# Fitting a minibinder to a mixed surface on an MqsA antitoxin

An exposed strand edge needs a partner whose backbone lines up with it. Hydrophobic side chains need shelter from water, while charged ones pay a price for losing it. This site, on a bacterial type II antitoxin of the MqsA family, presents all of these demands to one 85-residue minibinder.

Target sequence: MKCPLCGKGTLVPEVREETCEYLGKSINIQMPGKYCSSCGDGIFSTSETEYYLETVKAFRAQVDSEPLPPAAIRKVRKRLKLTQKRAGEIFGGGIRAFSQYERGITRPGKAADTLLRLLDRHPELLKEVAN

Starting binder: GENYLIMFTDPDGDRISFFLDVDELENSAHRRPADDPDRDLPVPASQLSPADMAKILRVLRAILSEEAFERVVAALRERGVEIRQ

Folding the sequences together gives this model.
């Protein structure tokens, strides 16, 4: 079948590697589908779609079940455009807290960890918690 | 139910994923930025570029019956997606 995405290649049944990244963690998914021979874009059937969604859901749940790694905390803070001092004021723990979290010396408490994850997904909500 | 996923890379290098449930007429989209790939976040279909939506529609027209395609297009318009034809 001629590729409807680019108009130049053909769709070929294939398994390709699709990378999923989440909060500093990564997996490679061996993803079956119909891929364009020219542009590399993919179209996936019901069963292939369900496999992808369940794999990503399981991966994200596993990452969410663990404390944020120090590097992920730094990345979330920077995405929110906060200094370490300001993050400590907003998330609690004081002005030195984020230096210690990001160096791996201490871990944020559950409430701070949860709020970091929530605001990373919904950064527009920062204005509601930052005063 | 009949479900599809379409994945493509836009001109900026961002990875677009479009999910469609044909029976429920539900869709969702995600954008994974090339420069921050763990920011794979949901995006309303109405905020996809006209070029990205055109690619999605070409695929849907190729894989769906005409009746299903017309129902999906109507649902997208109802959600604020601008579609010519």
């Amino acid at each position: 079948m001629k590729c409807p995405l680019c108009g130049k290649g053909t769709l070929v049944p294939e398994v390709r590697e699709e990378t999923c990244e989440y909060l500093g963690k990564s997996i490679n998914i061996q993803m079956p589908g119909k891929y364009c021979s020219s542009c590399g874009d993919g179209i996936f059937s019901t069963s292939e779609t369900e496999y992808y969604l369940e794999t990503v859901k399981a991966f994200r749940a596993q990452v969410d079940s663990e404390p944020l790694p120090p590097a992920a905390i730094r990345k979330v803070r920077k995405r929110l455009k906060l200094t370490q001092k300001r993050a400590g004021e907003i998330f609690g723990g004081g002005i030195r807290a984020f230096s210690q979290y990001e160096r791996g010396i201490t871990r944020p408490g559950k409430a701070a960890d949860t709020l970091l994850r929530l605001l990373d997904r919904h950064p527009e909500l920062l204005k509601e918690v930052a005063n | 139910g009949e479900n599809y996923l379409i994945m493509f890379t836009d001109p900026d290098g961002d990875r677009i994923s479009f999910f469609l449930d044909v029976d429920e007429l539900e869709n969702s989209a995600h954008r994974r930025p090339a420069d921050d790939p763990d920011r794979d976040l949901p995006v309303p279909a109405s905020q996809l570029s006209p070029a990205d939506m055109a690619k999605i529609l070409r695929v849907l027209r190729a894989i769906l019956s005409e009746e299903a395609f017309e129902r999906v297009v109507a649902a997208l318009r109802e959600r604020g997606v601008e579609i010519r034809q």

At the outset, the binder's first strand pairs with the target's backbone at Gly42, Phe44 and Thr46. Its first helix lies against target Pro4, Leu5 and Ile43, and a charged loop reaches target Lys75, Arg79 and Asp120.

All structures and outcomes here are computed, not measured. Each candidate makes one or two substitutions in the running best and is compared with it.

## 1. F19S

The predicted verdict on F19S is an equivalent binder. Phe19, on the binder's second strand, rests against target Thr49 and Leu53, whereas the small, polar serine makes no consistent contact. This hydrophobic contact therefore seems dispensable. The starting design remains the running best.

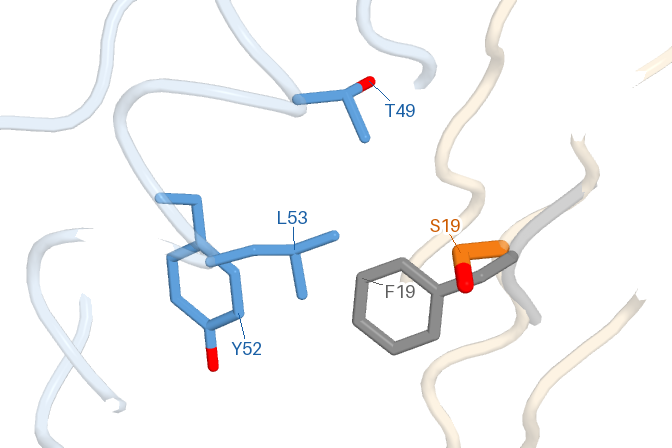
F19S beside target Thr49, Tyr52 and Leu53, with the old side chain in gray, the new one in orange and target residues in blue. Dashes in these pictures mark polar contacts in a single prediction; the description keeps to bonds found in a majority of the models.

## 2. N3P and R39E

With N3P and R39E, interaction with the target is predicted to be disfavoured. Binder Asn3 hydrogen-bonds through its backbone to target Thr46. Proline, which has no backbone NH, still touches that residue but loses the bonds.

In the binder's loop, Glu39 gains a salt bridge to target Arg79 but puts a negative charge near target Asp120, formerly the partner of Arg39. Either change could be responsible, and neither is kept.

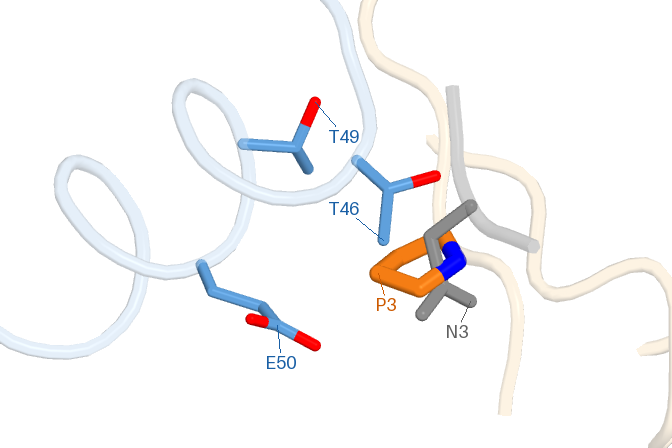
N3P beside target Thr46, Thr49 and Glu50.

## 3. P37N

In the presence of P37N, predicted binding is greatly diminished. Pro37 in the binder's loop leans on target Glu21, and asparagine forms a hydrogen bond there instead. However, binder Asp38 loses its bond to the backbone of target Gly24, and binder Arg39 loses its salt bridge to target Asp120. Proline's rigidity may hold these neighbours in position, so that its value extends beyond its own contact. Pro37 stays.

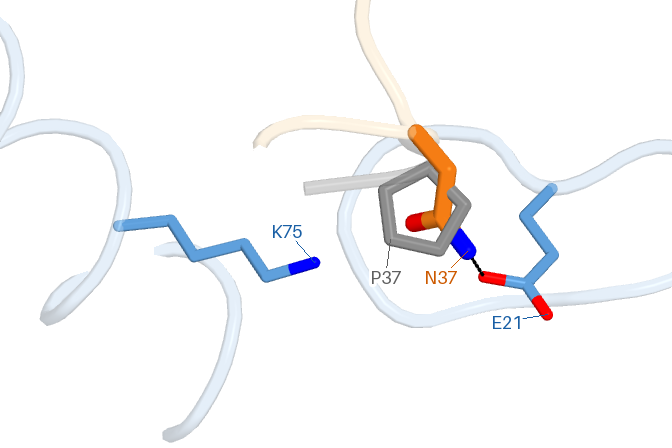
P37N beside target Glu21 and Lys75.

## 4. E2Q and L5F

For E2Q with L5F, modelled binding deteriorates sharply. Binder Glu2 only grazes target Thr46, but binder Leu5 pairs with the backbone of target Phe44 and nestles among Phe44, Thr49 and Tyr52. The variant cannot be placed reliably on the target, so its contacts are unknown. A bulky ring crowding the strand pairing is a plausible cause, though E2Q is not ruled out. Both are discarded.

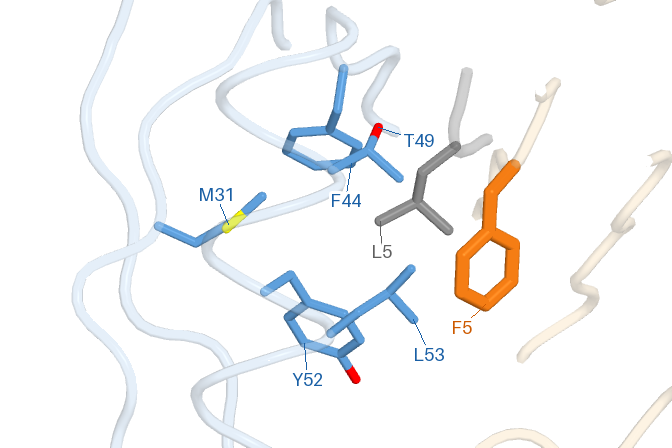
L5F, laid onto the earlier design's pose, beside target Met31, Phe44, Thr49, Tyr52 and Leu53.

## 5. L41V

Think of L41V as a neutral substitution for predicted binding. Neither leucine nor the shorter valine makes lasting contact with the target from this loop position. Neighbouring binder Asp40 gains a salt bridge to target Arg60, with no evident benefit. The running best is unchanged.

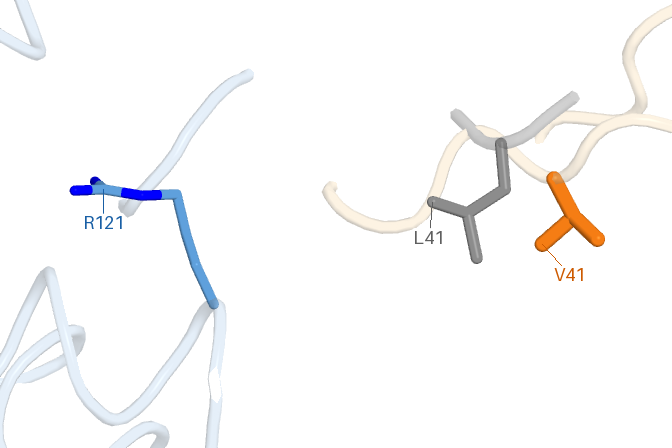
L41V near target Arg121.

## 6. F19P

The model's output for F19P is impaired binding. Proline keeps the binder's contact with target Leu53 and gives up Thr49. Serine lost both without penalty, so missing contacts are an unlikely explanation. More probably, proline's constrained backbone and lack of an NH disturb the binder's second strand. Phe19 stays.

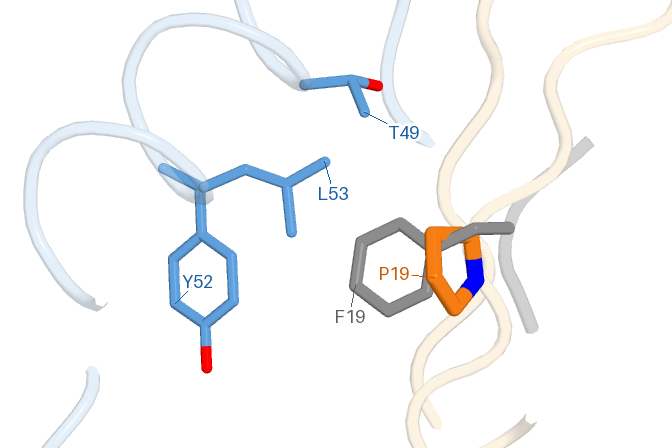
F19P beside target Thr49, Tyr52 and Leu53.

## 7. V59A

The predicted verdict on V59A is an improved binder. Val59, in the binder's first helix, touches target Pro4, Leu5 and Ile43, while alanine reaches only Leu5. Meanwhile, binder Ile63 comes against target Ile43, and binder Lys55 gains a salt bridge to target Asp41. Removing the branched side chain may let the whole helix settle more comfortably. This candidate becomes the running best.

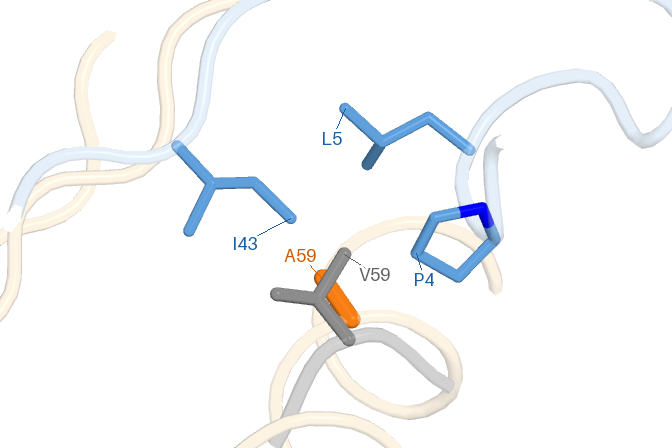
V59A beside target Pro4, Leu5 and Ile43.

## 8. L5M and F19L

With L5M and F19L, interaction with the target is expected to be essentially unaffected. Binder Met5 preserves leucine's backbone bonds and its contacts with target Phe44, Thr49 and Tyr52, as suits a flexible hydrophobic chain of similar size. Binder Leu19 retains target Leu53 but lets go of Thr49 and Tyr52. Neither substitution is carried forward.

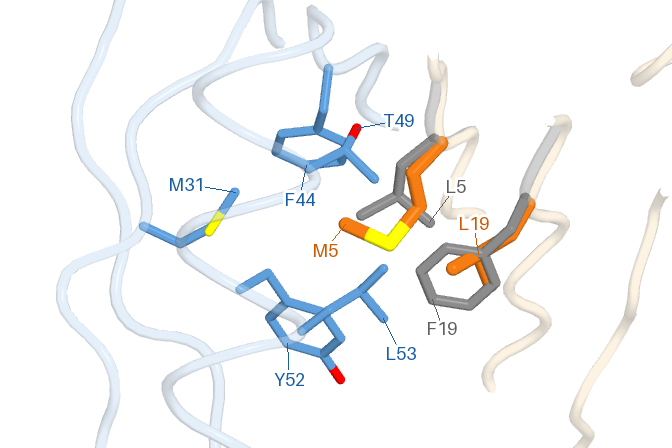
L5M and F19L beside target Met31, Phe44, Thr49, Tyr52 and Leu53.

## 9. M7Q and F8M

In the presence of M7Q and F8M, computed binding appears unaffected. On the binder's first strand, Gln7 keeps methionine's backbone pairing with target Gly42 and its contact with Phe44, but loses Glu18 and Tyr52. Binder Met8 lies against target Asp41 as phenylalanine did. This stretch may depend more on its backbone than on particular side chains. The running best stands.

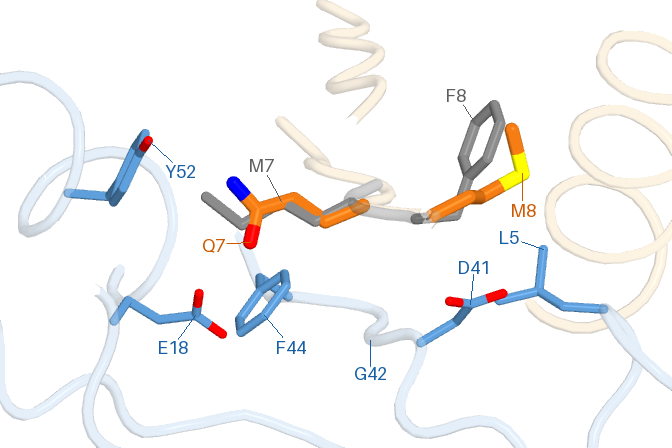
M7Q and F8M beside target Leu5, Glu18, Asp41, Gly42, Phe44 and Tyr52.

## 10. R32T

For R32T, predicted binding stays about the same. Arg32, on the binder's third strand, hydrogen-bonds to the backbone of target Thr19, a contact the shorter threonine does not make. Binder Asp40 picks up a salt bridge to target Arg60, so the original bond may be minor or its loss offset. The substitution is not kept.

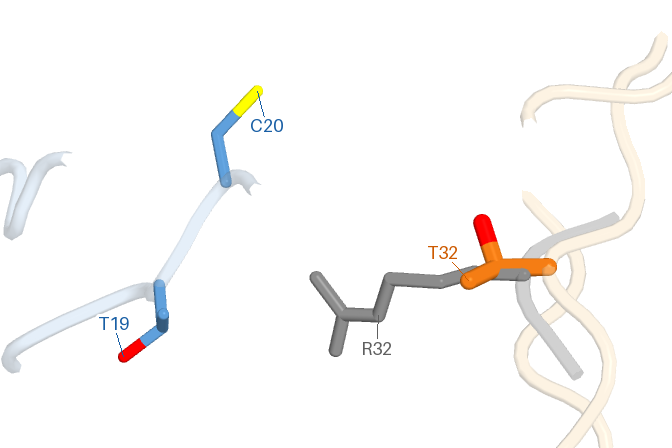
R32T near target Thr19 and Cys20.

## 11. R32N

Think of R32N as neutral for modelled binding. Asparagine also drops the bond to target Thr19, and the bridge between binder Asp40 and target Arg60 reappears as the loop loses some other contacts. Both replacements suggest that arginine is not essential here. The running best is unchanged.

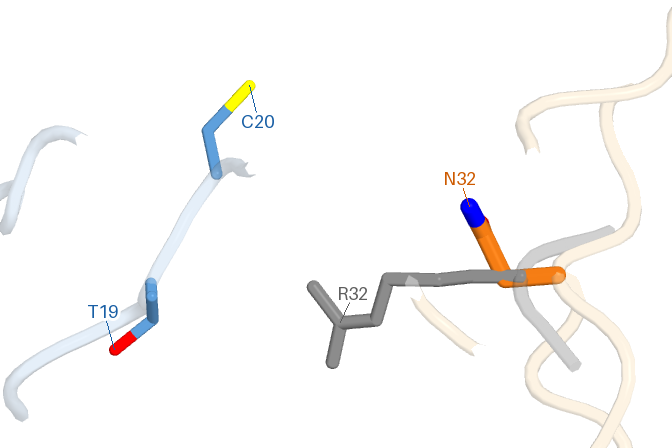
R32N near target Thr19 and Cys20.

## 12. H30E

The model's output for H30E is improved binding. His30, on the binder's third strand, has no regular partner on the target. Glutamate forms salt bridges with target Arg60 and Arg121, and its negative charge between those positive groups probably explains the gain. The binder's loop also engages Arg121, through Pro42 and the backbone of Asp40. H30E joins V59A in the running best.

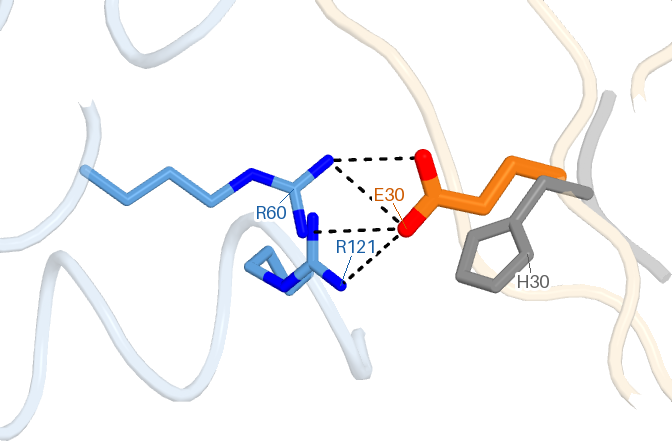
H30E beside target Arg60 and Arg121.

## 13. E2K

The predicted verdict on E2K is an equivalent binder. Glutamate and lysine alike only brush target Thr46 from the binder's N-terminal end. That a charge reversal passes unnoticed suggests a largely solvent-exposed position, and points suspicion toward L5F in candidate 4. Glu2 stays.

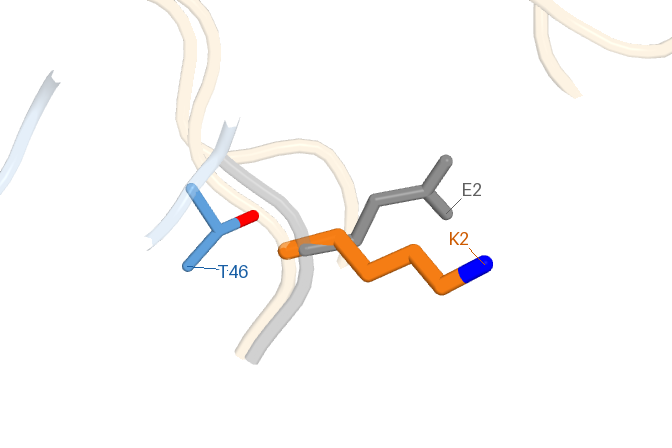
E2K near target Thr46.

## 14. L5N and D40E

With L5N and D40E, interaction with the target is predicted to be strongly disfavoured. Binder Asn5 keeps the backbone bonds but loses target Tyr52, and places a polar amide against the ring of target Phe44. Binder Glu40 forms a salt bridge to target Arg60 while surrendering aspartate's hydrogen bonds to target Glu21 and Arg121. Both changes could be costly, and this candidate cannot separate them. Neither is kept.

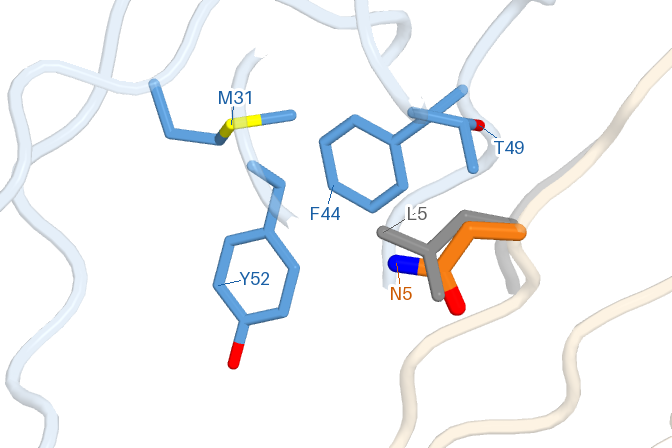
L5N beside target Met31, Phe44, Thr49 and Tyr52.

## 15. F19E

In the presence of F19E, predicted binding appears unaffected. Glutamate still touches target Leu53 but no longer meets Thr49. Binder position 19 thus accepts even a charge, which fits a spot at the interface's rim with access to water. The running best keeps phenylalanine.

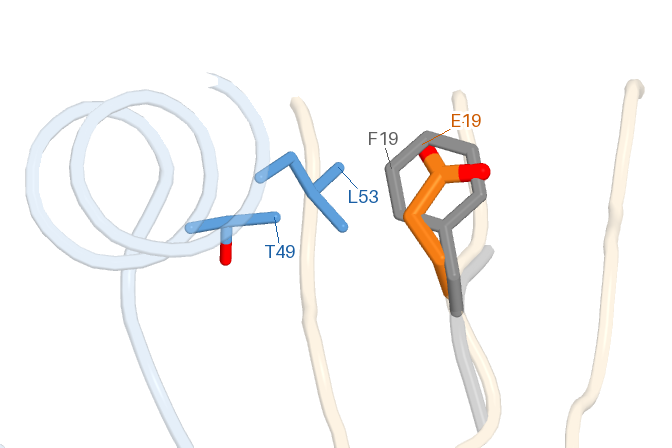
F19E beside target Thr49 and Leu53.

## 16. N3Q and D36E

For N3Q with D36E, modelled binding improves. Binder Gln3 preserves the backbone bonds to target Thr46 and the contact with Thr49, but loses asparagine's hydrogen bond to Glu50. In the loop, binder Glu36 only skims target Arg79, where aspartate made a salt bridge. These contacts do not explain the gain, and neither substitution can be credited alone. Both enter the running best.

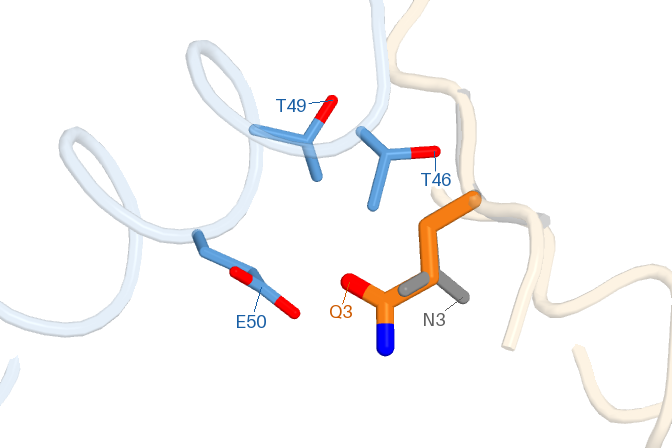
N3Q beside target Thr46, Thr49 and Glu50.

## What this target wants

The best design overall carries N3Q, H30E, D36E and V59A. Its interface is confidently modelled, and it is predicted to bind far better than the starting design.

Final binder: GEQYLIMFTDPDGDRISFFLDVDELENSAERRPADEPDRDLPVPASQLSPADMAKILRALRAILSEEAFERVVAALRERGVEIRQ

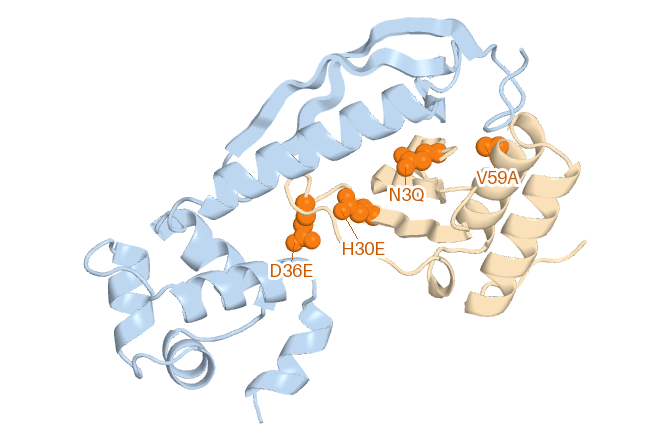
The final complex, with the target in pale blue, the binder in pale orange and side chains that differ from the start as orange spheres.

The predictions favour a binder whose positions 3, 5 and 7 pair with the target's backbone at Thr46, Phe44 and Gly42. Position 3 does well with glutamine, which keeps its backbone NH. Position 5 appears to need a medium-sized hydrophobic side chain, leucine or methionine. Phenylalanine and asparagine there each fare badly, though always alongside another substitution.

The clearest gains come from alanine at binder position 59, facing target Leu5, and glutamate at position 30, facing target Arg60 and Arg121. In the binder's loop, the favoured design keeps Pro37, with Asp38 bridging to target Lys75 and Arg79, Arg39 to Asp120, and Asp40 to Arg60.

Binder positions 2, 19 and 32 leave more room for choice. The predictions argue against putting proline into the binder's strands, and against giving up the loop's Pro37 for a new hydrogen bond.